The target is a GIY-YIG nuclease family protein from Gammaproteobacteria.

Target sequence: MWSLYLVRTACDRLYTGITTDVERRFRQHSKGRGAKALRGKGPLTLEFHTPIGDRAQASRVEYRVKQLTRAQKEAVLIRQALPEHCLEPL

Starting nanobody, numbered sequentially along the chain: QVQLQESGGGLVQPGGSLRLSCAASGTNLDGSRLGWYRQAPGKERELVASIASIRKTYYAESVEGRFTISRDNVKNTLYLQMNSLKPEDTAMYYCRDFLHYSWGQGTQVTVSS

Co-folded model of the target and the binder:
């Protein structure tokens, strides 16, 4: 089961990722052992996560979420839900 | 793993105030968003407020300006200060951690004349 997640950096950037274990991956990022883009960007906040499905599905959702504007990502955090179009099958 | 315990609910008159507390134990919640939800009879649970960092809070429109969420990261405790309470605020209030999406047992708030 792959999940999509959003992490906020100390400089108020939102990072989109996918993983099979959200807590483990978030702790890796927080300890500087995760994505290069997040190293030295702490403290980090886990703002949102949701299960998606297999890796192919999660990768497509990740791509679509990365295309969202900042305002659209903030709406995800308020609603705690992805826009429906991000979840649509191809 | 995470245990969440709400307290501070009770019966109060319209216009009154209550302060809810939620003690979290059993795991590290650093970096997790914490939130308060409520559920009135016959309705679904709804997010009332959440807080992820000192500066990033969310409030539902129906409570904005009346409720204040805060957290003490040393004590792992979440608070909800509820002022100017209305009968429509009557509900069971639950805290939730967003890292594990865990729930507490809830505390009842009843606002009646």
């Amino acid at each position: 089961m792959w999940s999509l997640y959003l992490v906020r950096t100390a400089c108020d950037r939102l990072y989109t990722g996918i993983t099979t274990d959200v807590e483990r991956r978030f702790r890796q990022h927080s300890k500087g052992r995760g994505a290069k883009a997040l190293r030295g960007k702490g403290p980090l906040t886990l703002e949102f996560h949701t299960p998606i499905g297999d890796r192919a599905q999660a990768s497509r959702v990740e791509y679509r979420v990365k295309q969202l504007t900042r305002a659209q990502k903030e709406a995800v955090l308020i609603r705690q839900a992805l826009p429906e179009h991000c979840l649509e099958p191809l | 793993q995470v245990q969440l315990q709400e307290s501070g609910g009770g019966l109060v008159q319209p216009g009154g105030s209550l302060r809810l507390s939620c003690a979290a134990s059993g795991t590290n919640l650093d970096g997790s968003r914490l939130g308060w939800y409520r559920q009135a009879p016959g309705k679904e649970r709804e997010l009332v407020a959440s807080i992820a960092s000192i500066r990033k809070t969310y409030y539902a429109e129906s409570v904005e300006g009346r409720f204040t969420i805060s957290r003490d990261n040393v004590k792992n405790t979440l608070y909800l200060q509820m002022n100017s309470l209305k009968p429509e605020d009557t509900a069971m209030y639950y805290c939730r951690d967003f890292l594990h999406y865990s729930w507490g047992q809830g505390t009842q708030v009843t606002v009646s004349s």

All structures and binding outcomes here are computed predictions, and none comes from an experiment.

Step 1. Taking the starting nanobody as the baseline, what does Leu99Phe in CDR3 do?

Prediction: The modelled interaction gets stronger, and the variant becomes the baseline. Leucine packed against target Glu23 and made a backbone hydrogen bond to target His49. Phenylalanine keeps both and also reaches target Phe26, Arg27 and Leu46, so the larger ring probably fills a partly hydrophobic patch more fully. Nearby, binder Tyr101 gains a hydrogen bond to His49, while binder Phe98 loses its backbone bond there and binder His100 stops packing on Glu23.

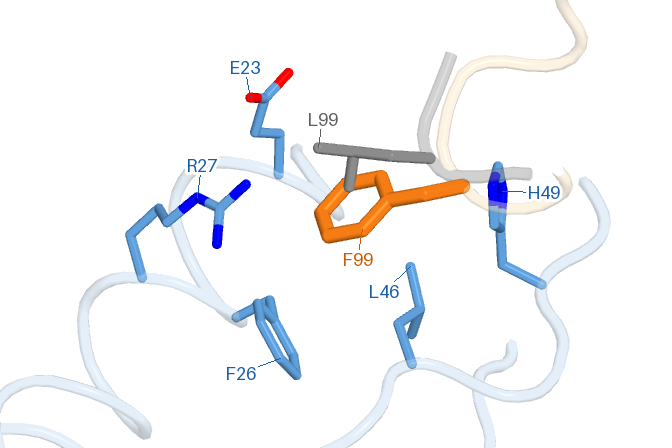
Leu99Phe, with the old side chain in gray, the new one in orange, and target Glu23, Phe26, Arg27, Leu46 and His49 in blue. Each close-up shows one of several predicted models, with close polar atoms joined by dashes; the text goes by what most predictions agree on, which may be fewer bonds.

Step 2. How does the design respond to Gly31Leu in CDR1?

Prediction: It is a far poorer predicted binder, and the baseline stays. Gly31 formed a backbone-to-backbone hydrogen bond with Leu46, on a target strand. With leucine, the model cannot place the nanobody reliably. The added side chain may be hard to accommodate with the surrounding loops as they stand.

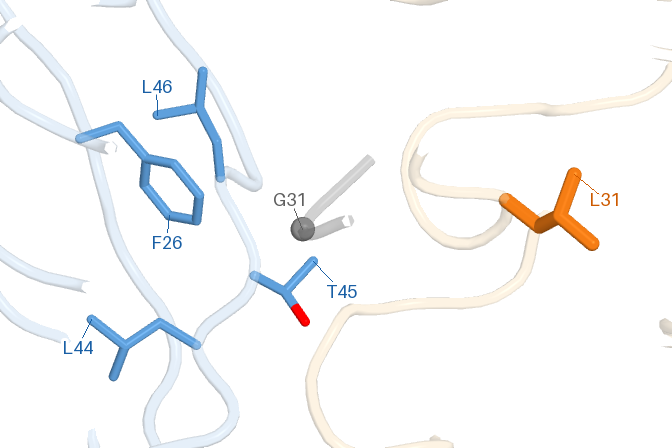
Gly31Leu laid onto the baseline pose, beside target Phe26, Leu44, Thr45 and Leu46.

Step 3. What follows from Ser53Gln/Phe98Tyr, in CDR2 and CDR3?

Prediction: The pair is predicted to improve binding and is carried forward. Ser53 only grazed target Thr45, whereas glutamine makes a backbone hydrogen bond to it and rests against target Pro43. Tyr98 keeps the packing on target Gln80 and restores the backbone bond to target His49. Elsewhere, binder Asp30 gains a salt bridge to target Arg27, binder Arg33 packs on target Glu47, and binder Ile54 meets target Ala10. Neither substitution can be credited separately.

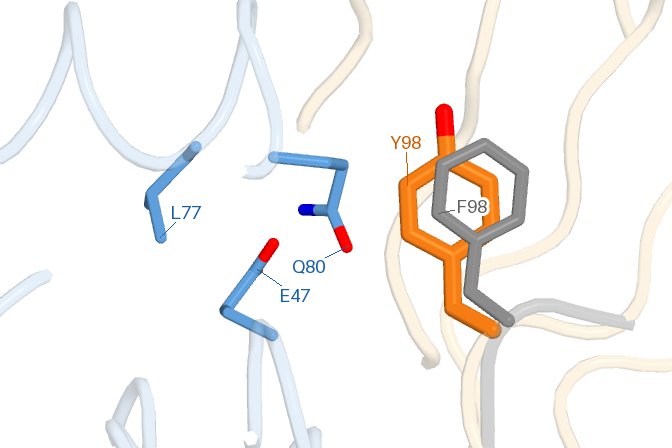
Phe98Tyr with target Glu47, Leu77 and Gln80.

Step 4. What is the effect of Tyr98Phe/Tyr101Glu, both in CDR3?

Prediction: The score is essentially level, so the baseline is retained. Phe98 still lies against target Gln80 but gives up the backbone bond to target His49. Glu101 packs on His49 without the tyrosine's hydrogen bond to that residue's backbone. These bonds seem dispensable here, although the substitutions could be offsetting each other.

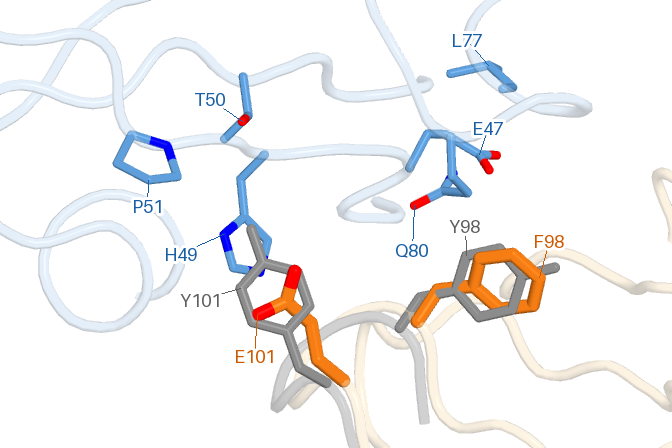
Tyr98Phe/Tyr101Glu with target Glu47, His49, Thr50, Pro51, Leu77 and Gln80.

Step 5. How does Gly31Leu/Ala52Gly/Gln53Gly, spanning CDR1 and CDR2, compare?

Prediction: It is superior by the score and becomes the baseline. Leu31 keeps the backbone bond to target Leu46 and adds packing on target Phe26. Gly52 merely brushes target Thr45, where alanine packed, and Gly53 trades glutamine's contacts for a backbone hydrogen bond to target Glu47. Binder Ser32, Arg33 and Ile54 gain packing on target Leu46, Leu77 and Asp12 respectively, while binder Asp30 and Phe99 lose contact with target Arg27.

The same leucine was very costly in step 2. Trimming CDR2 may let the nanobody settle in a way that makes room for it, though the substitutions from step 3 are also present now.

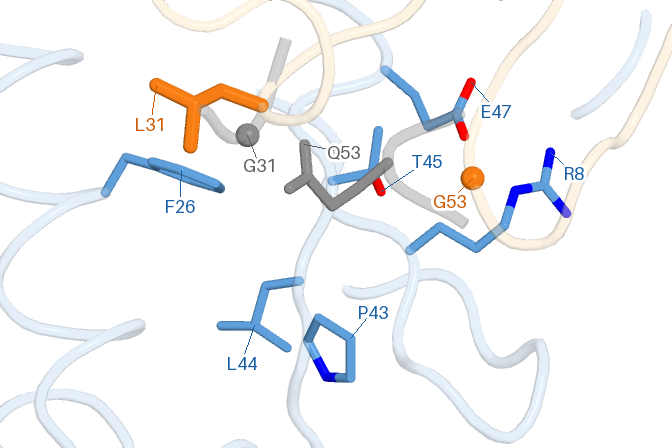
Gly31Leu and Gln53Gly with target Arg8, Phe26, Pro43, Leu44, Thr45 and Glu47.

Step 6. What happens with Leu31Ile/Ile54Leu, an exchange of isomers in CDR1 and CDR2?

Prediction: This is a better predicted binder, and both substitutions are kept. Ile31 retains the packing on target Phe26 and the backbone bond to target Leu46. Leu54 lies against target Arg8, Ala10 and Asp12, as isoleucine did, and binder Ser32 loses its packing on Leu46. The contacts do not explain the gain, which may reflect a subtler fit of side-chain shape.

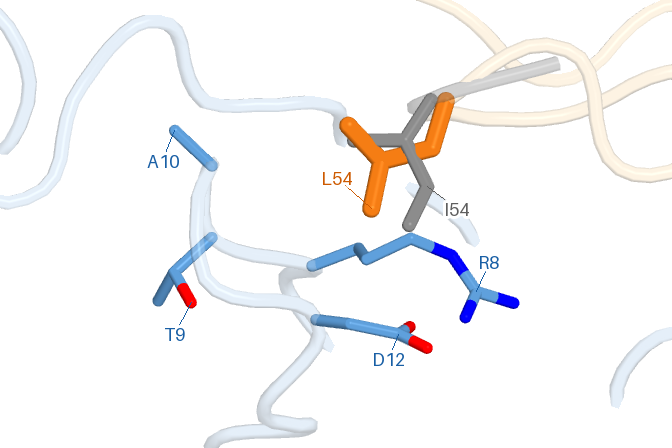
Ile54Leu with target Arg8, Thr9, Ala10 and Asp12.

Step 7. How does Gly52Met/Tyr98Trp/Phe99Trp fare?

Prediction: The modelled interaction gets much weaker, and the variant is set aside. No dependable pose emerges. In the baseline, Gly52 sits close to target Thr45 and Glu47, Tyr98 packs on target Gln80, and Phe99 meets target Glu23, Phe26 and Leu46. Every substitution adds bulk, so crowding is plausible, but its source cannot be singled out.

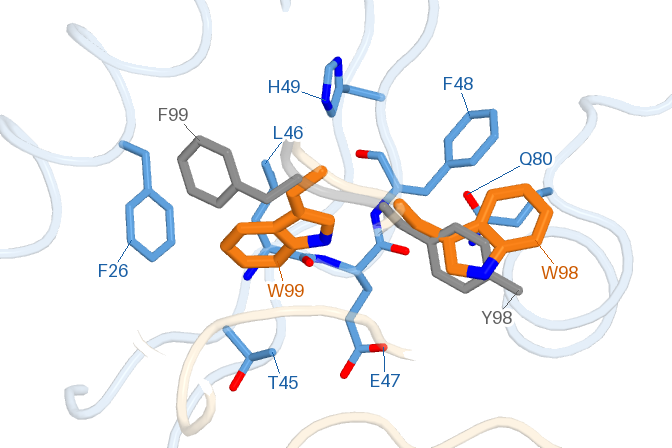
Phe99Trp and Tyr98Trp laid onto the baseline pose, with target Phe26, Thr45, Leu46, Glu47, Phe48, His49 and Gln80.

Step 8. What does Arg33Thr/Gly53Tyr do in CDR1 and CDR2?

Prediction: It is far inferior by the score, leaving the baseline in place. The model finds no convincing arrangement for the complex. Arg33 made a salt bridge with target Glu47, packed on Glu47 and Leu77, and hydrogen-bonded to the backbone of Leu77. Threonine lacks the charge and reach for that role, while tyrosine puts a large ring where the Gly53 backbone bonded to Glu47. Either could be responsible.

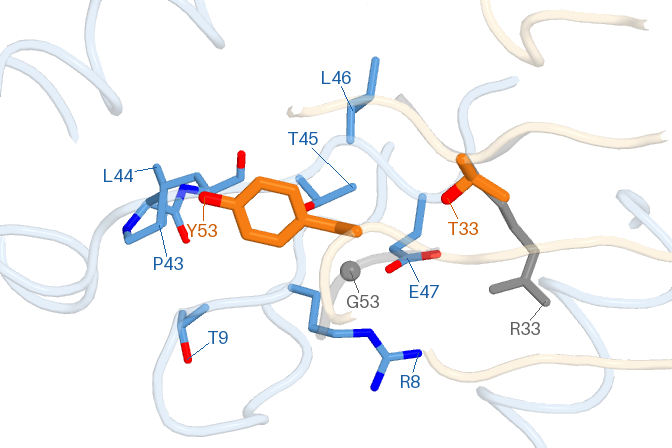
Arg33Thr/Gly53Tyr laid onto the baseline pose, with target Arg8, Thr9, Pro43, Leu44, Thr45, Leu46 and Glu47.

Step 9. What about Arg33Lys on its own?

Prediction: Lysine is predicted to impair binding, so arginine stays. Lys33 preserves the salt bridge to target Glu47, the packing on Glu47 and Leu77, and the backbone bond to target Leu46. It even avoids arginine's close approach to the like-charged target Arg8. However, the hydrogen bond to the Leu77 backbone disappears, suggesting that arginine's branched guanidinium group supplies more than charge.

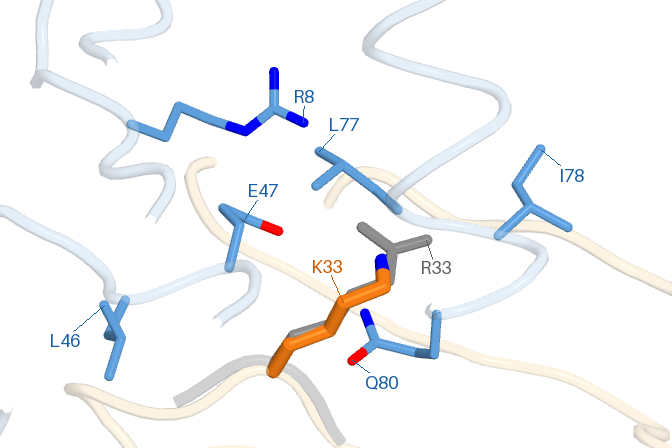
Arg33Lys with target Arg8, Leu46, Glu47, Leu77, Ile78 and Gln80.

Step 10. Where does Gly53Asp/Tyr98Phe leave the design?

Prediction: Predicted binding falls sharply, and neither substitution is adopted. The variant has no trustworthy pose. Phe98 was tolerated in step 4, albeit in a different background, which casts suspicion on Asp53. It brings a negative side chain to the spot where glycine's backbone bonded to the negative target Glu47, so repulsion or crowding may be involved.

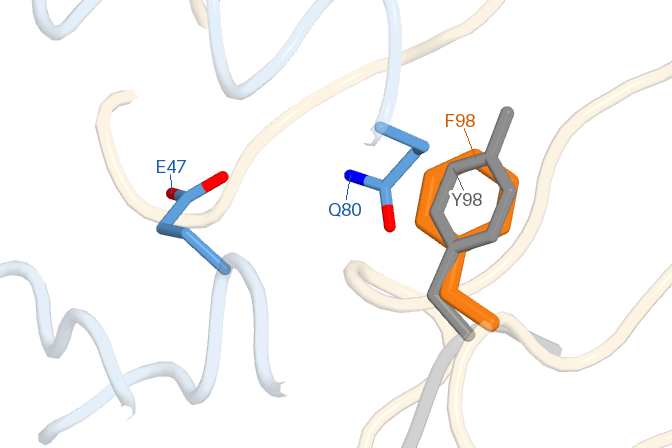
Tyr98Phe laid onto the baseline pose, with target Glu47 and Gln80.

Step 11. What is the result of Gly52Glu in CDR2?

Prediction: The variant is a much poorer predicted binder and is dropped. Gly52 made only glancing contact with target Thr45 and Glu47, yet this substitution alone leaves the model unable to settle on a pose. Glycine's value probably lies in the space it leaves, and glutamate would add both bulk and a like charge beside Glu47.

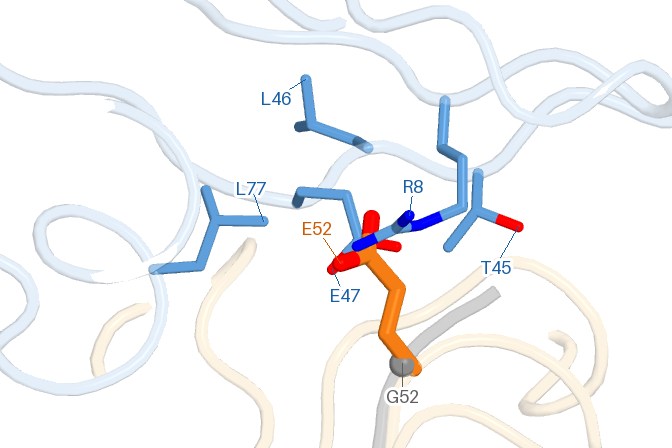
Gly52Glu laid onto the baseline pose, with target Arg8, Thr45, Leu46, Glu47 and Leu77.

Step 12. How does Tyr58Leu/Tyr101Leu, in CDR2 and CDR3, perform?

Prediction: The modelled interaction weakens greatly, so both tyrosines remain. Leu58 still packs on target Ile78 and Leu101 on target His49, but the hydrogen bonds from position 101 to His49 vanish, and binder Arg33 stops packing on target Leu77. Since Glu101 gave up hydrogen bonding without an evident penalty in step 4, losing the broad ring at 58 may matter, though it is not tested separately.

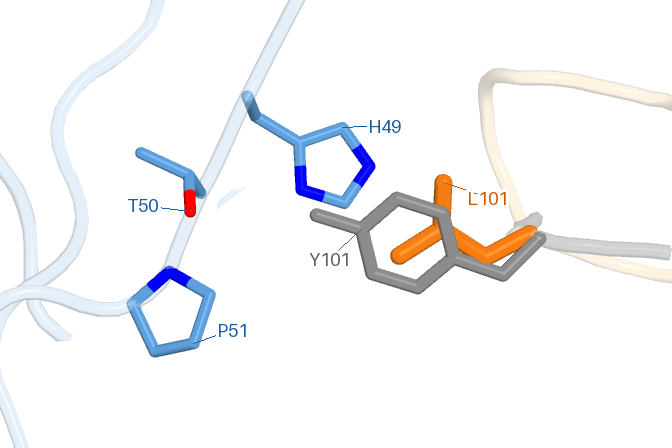
Tyr101Leu with target His49, Thr50 and Pro51.

Step 13. What comes of Gly52Ile/Tyr101His?

Prediction: The pair is predicted to impair binding severely, and the baseline holds. The nanobody's placement becomes uncertain. Isoleucine introduces a branched side chain next to target Thr45 and Glu47, while histidine shortens the residue that packed on and hydrogen-bonded to target His49. Given step 11, crowding at 52 is the likelier cause.

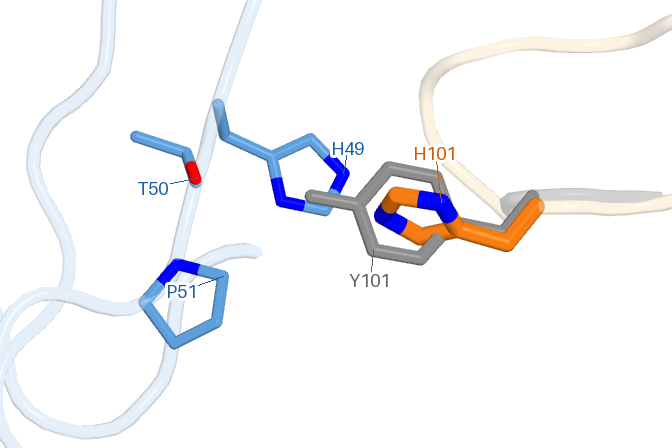
Tyr101His laid onto the baseline pose, with target His49, Thr50 and Pro51.

Step 14. How does the design take Asp30Leu/Lys56Arg, in CDR1 and CDR2?

Prediction: It is about as good a predicted binder as the baseline, which is kept. Asp30 only skimmed target Leu44 and Thr45, and leucine only skims Thr45. Arg56 reproduces lysine's salt bridge with target Asp12, its packing on target Arg8, and its proximity to the positive charges of Arg8 and Arg70. Position 30 now appears peripheral, and either basic residue seems to serve at 56.

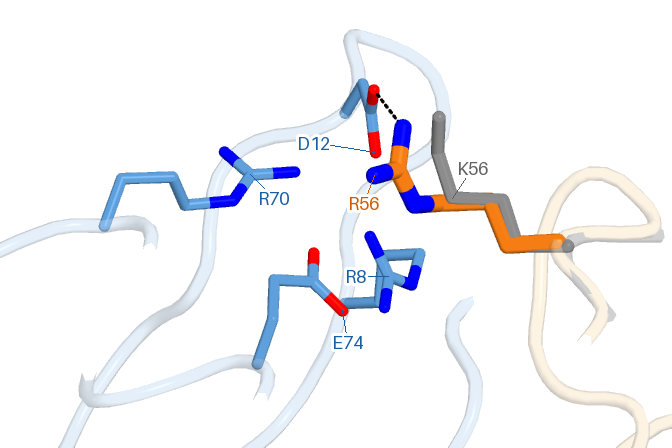
Lys56Arg with target Arg8, Asp12, Arg70 and Glu74.

Step 15. What does Tyr101His do by itself?

Prediction: The modelled interaction is practically unchanged, and Tyr101 stays. Histidine keeps the packing on target His49 and the hydrogen bond to its backbone, losing only tyrosine's additional bond to that residue. This points to Gly52Ile as the source of the drop in step 13.

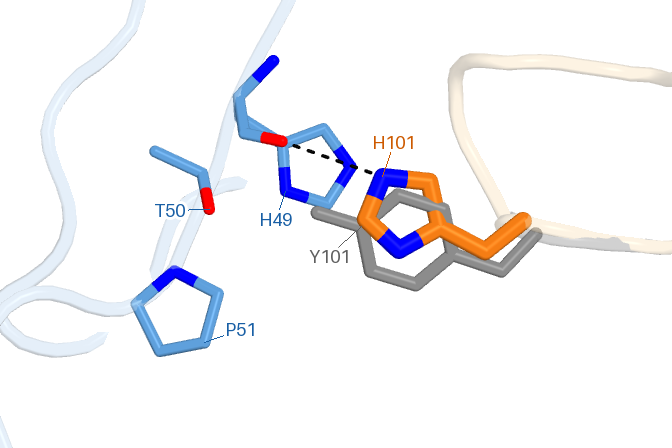
Tyr101His with target His49, Thr50 and Pro51.

Step 16. What is the outcome of Arg33Phe/Gly53Trp/Tyr98His, across all three CDRs?

Prediction: The variant is markedly inferior by the score and is discarded. No reliable complex is modelled. Phenylalanine cannot replace Arg33's salt bridge to target Glu47, tryptophan adds great bulk where Gly53 bonded to that same residue, and histidine changes the ring resting on target Gln80. Their individual effects cannot be separated.

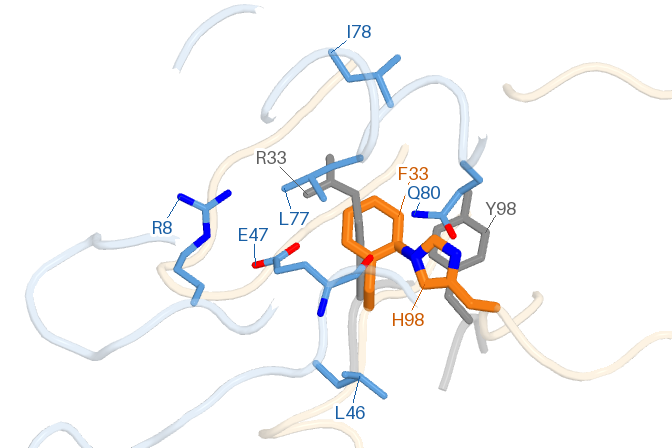
Arg33Phe and Tyr98His laid onto the baseline pose, with target Arg8, Leu46, Glu47, Leu77, Ile78 and Gln80.

Step 17. What does adding a hydroxyl through Phe99Tyr do?

Prediction: The modelled interaction gets weaker, so phenylalanine is retained. Tyr99 has the same packing on target Glu23, Phe26 and Leu46 and the same backbone bond to target His49, so the contacts alone do not account for the loss. One possibility is that the hydroxyl is partly buried without a hydrogen-bonding partner.

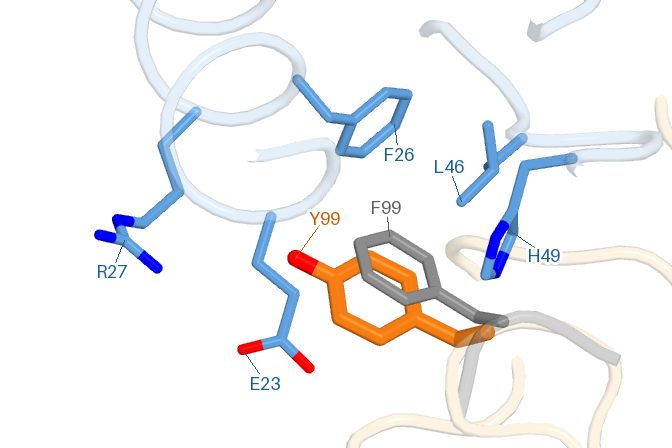
Phe99Tyr with target Glu23, Phe26, Arg27, Leu46 and His49.

Step 18. How does Gly53Tyr/Tyr98Pro compare with the baseline?

Prediction: It is a far poorer predicted binder and is not taken up. The model cannot dock it with any certainty. Tyrosine again adds bulk at the backbone contact with target Glu47. Proline removes the ring that packed on target Gln80 and constrains a backbone that bonded to target His49. Either change could disrupt the fit.

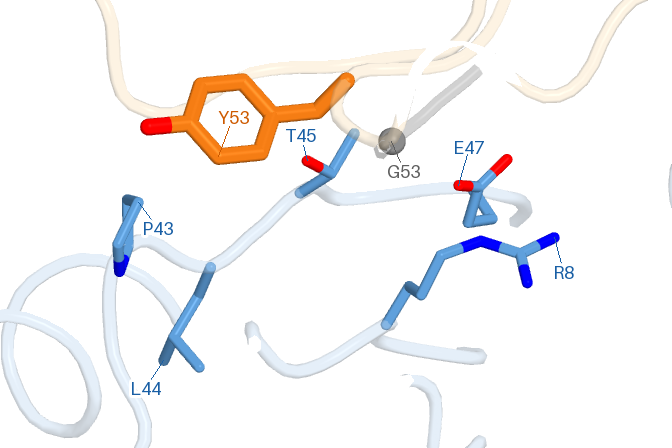
Gly53Tyr laid onto the baseline pose, with target Arg8, Pro43, Leu44, Thr45 and Glu47.

Step 19. What happens with Arg33Lys/Gly52Asn/Tyr101Asn?

Prediction: Together they are predicted to impair binding greatly, and the baseline stands. The nanobody shifts on the target. Asn52 packs on target Thr45, but Lys33 and Asn101 make no stable contact. The backbone bonds from binder Ile31 to target Leu46 and from binder Gly53 to target Glu47 are lost, as is binder Leu54's packing on target Arg8. New contacts from binder Asp30, Ile31 and Leu54 to target Arg27, Glu23 and Pro43, respectively, do not compensate. Lys33 alone kept most of its contacts, so the asparagines probably drive the shift, perhaps through bulk at 52.

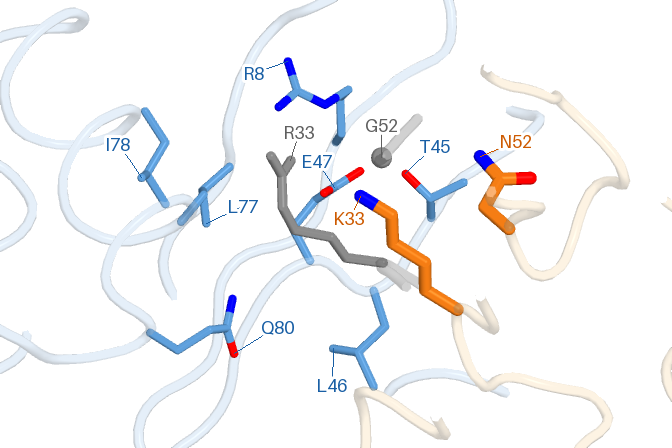
Arg33Lys and Gly52Asn with target Arg8, Thr45, Leu46, Glu47, Leu77, Ile78 and Gln80.

The best design overall comes from step 6 and differs from the start by Gly31Ile/Ala52Gly/Ser53Gly/Ile54Leu/Phe98Tyr/Leu99Phe. It is a far better predicted binder than the starting nanobody, and its interface is modelled with confidence.

Final sequence: QVQLQESGGGLVQPGGSLRLSCAASGTNLDISRLGWYRQAPGKERELVASIGGLRKTYYAESVEGRFTISRDNVKNTLYLQMNSLKPEDTAMYYCRDYFHYSWGQGTQVTVSS

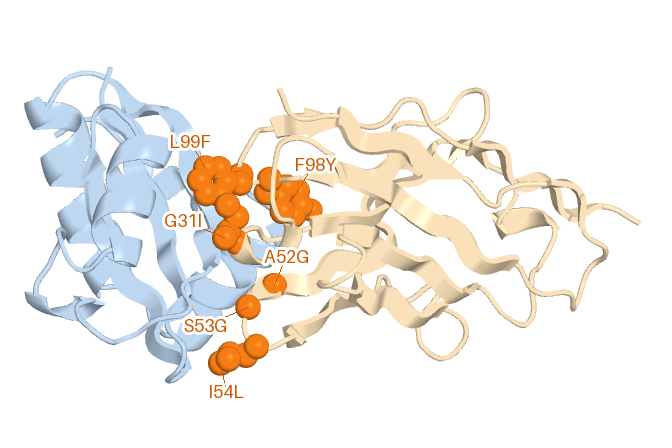
The whole final complex, with the target in pale blue, the binder in pale orange and side chains that differ from the start as orange spheres.

The predictions favor a binder that lies close along the target strand from Leu46 to His49, making backbone hydrogen bonds through binder positions 31, 33, 53, 98 and 99. They favor phenylalanine over leucine or tyrosine at 99, against target Glu23, Phe26 and Leu46. Isoleucine or leucine at 31 also reaches Phe26, though it succeeds here only in designs with glycines at 52 and 53. Arginine is preferred at 33, where it pairs with target Glu47 and bonds to the backbone of target Leu77.

Around this core, the favored design places Leu54 against target Arg8, Ala10 and Asp12, a basic residue at 56 near Asp12, Tyr58 on target Ile78, and an aromatic ring at 98 on target Gln80. Tyrosine or histidine suits 101, beside target His49, while position 30 appears permissive.

The predictions argue against bulky or acidic residues at 52 and 53, with the clearest evidence at 52, since 53 is only ever changed alongside other positions. They also discourage replacing Arg33, adding a hydroxyl at 99, and exchanging the tyrosines at 58 and 101 for leucines together.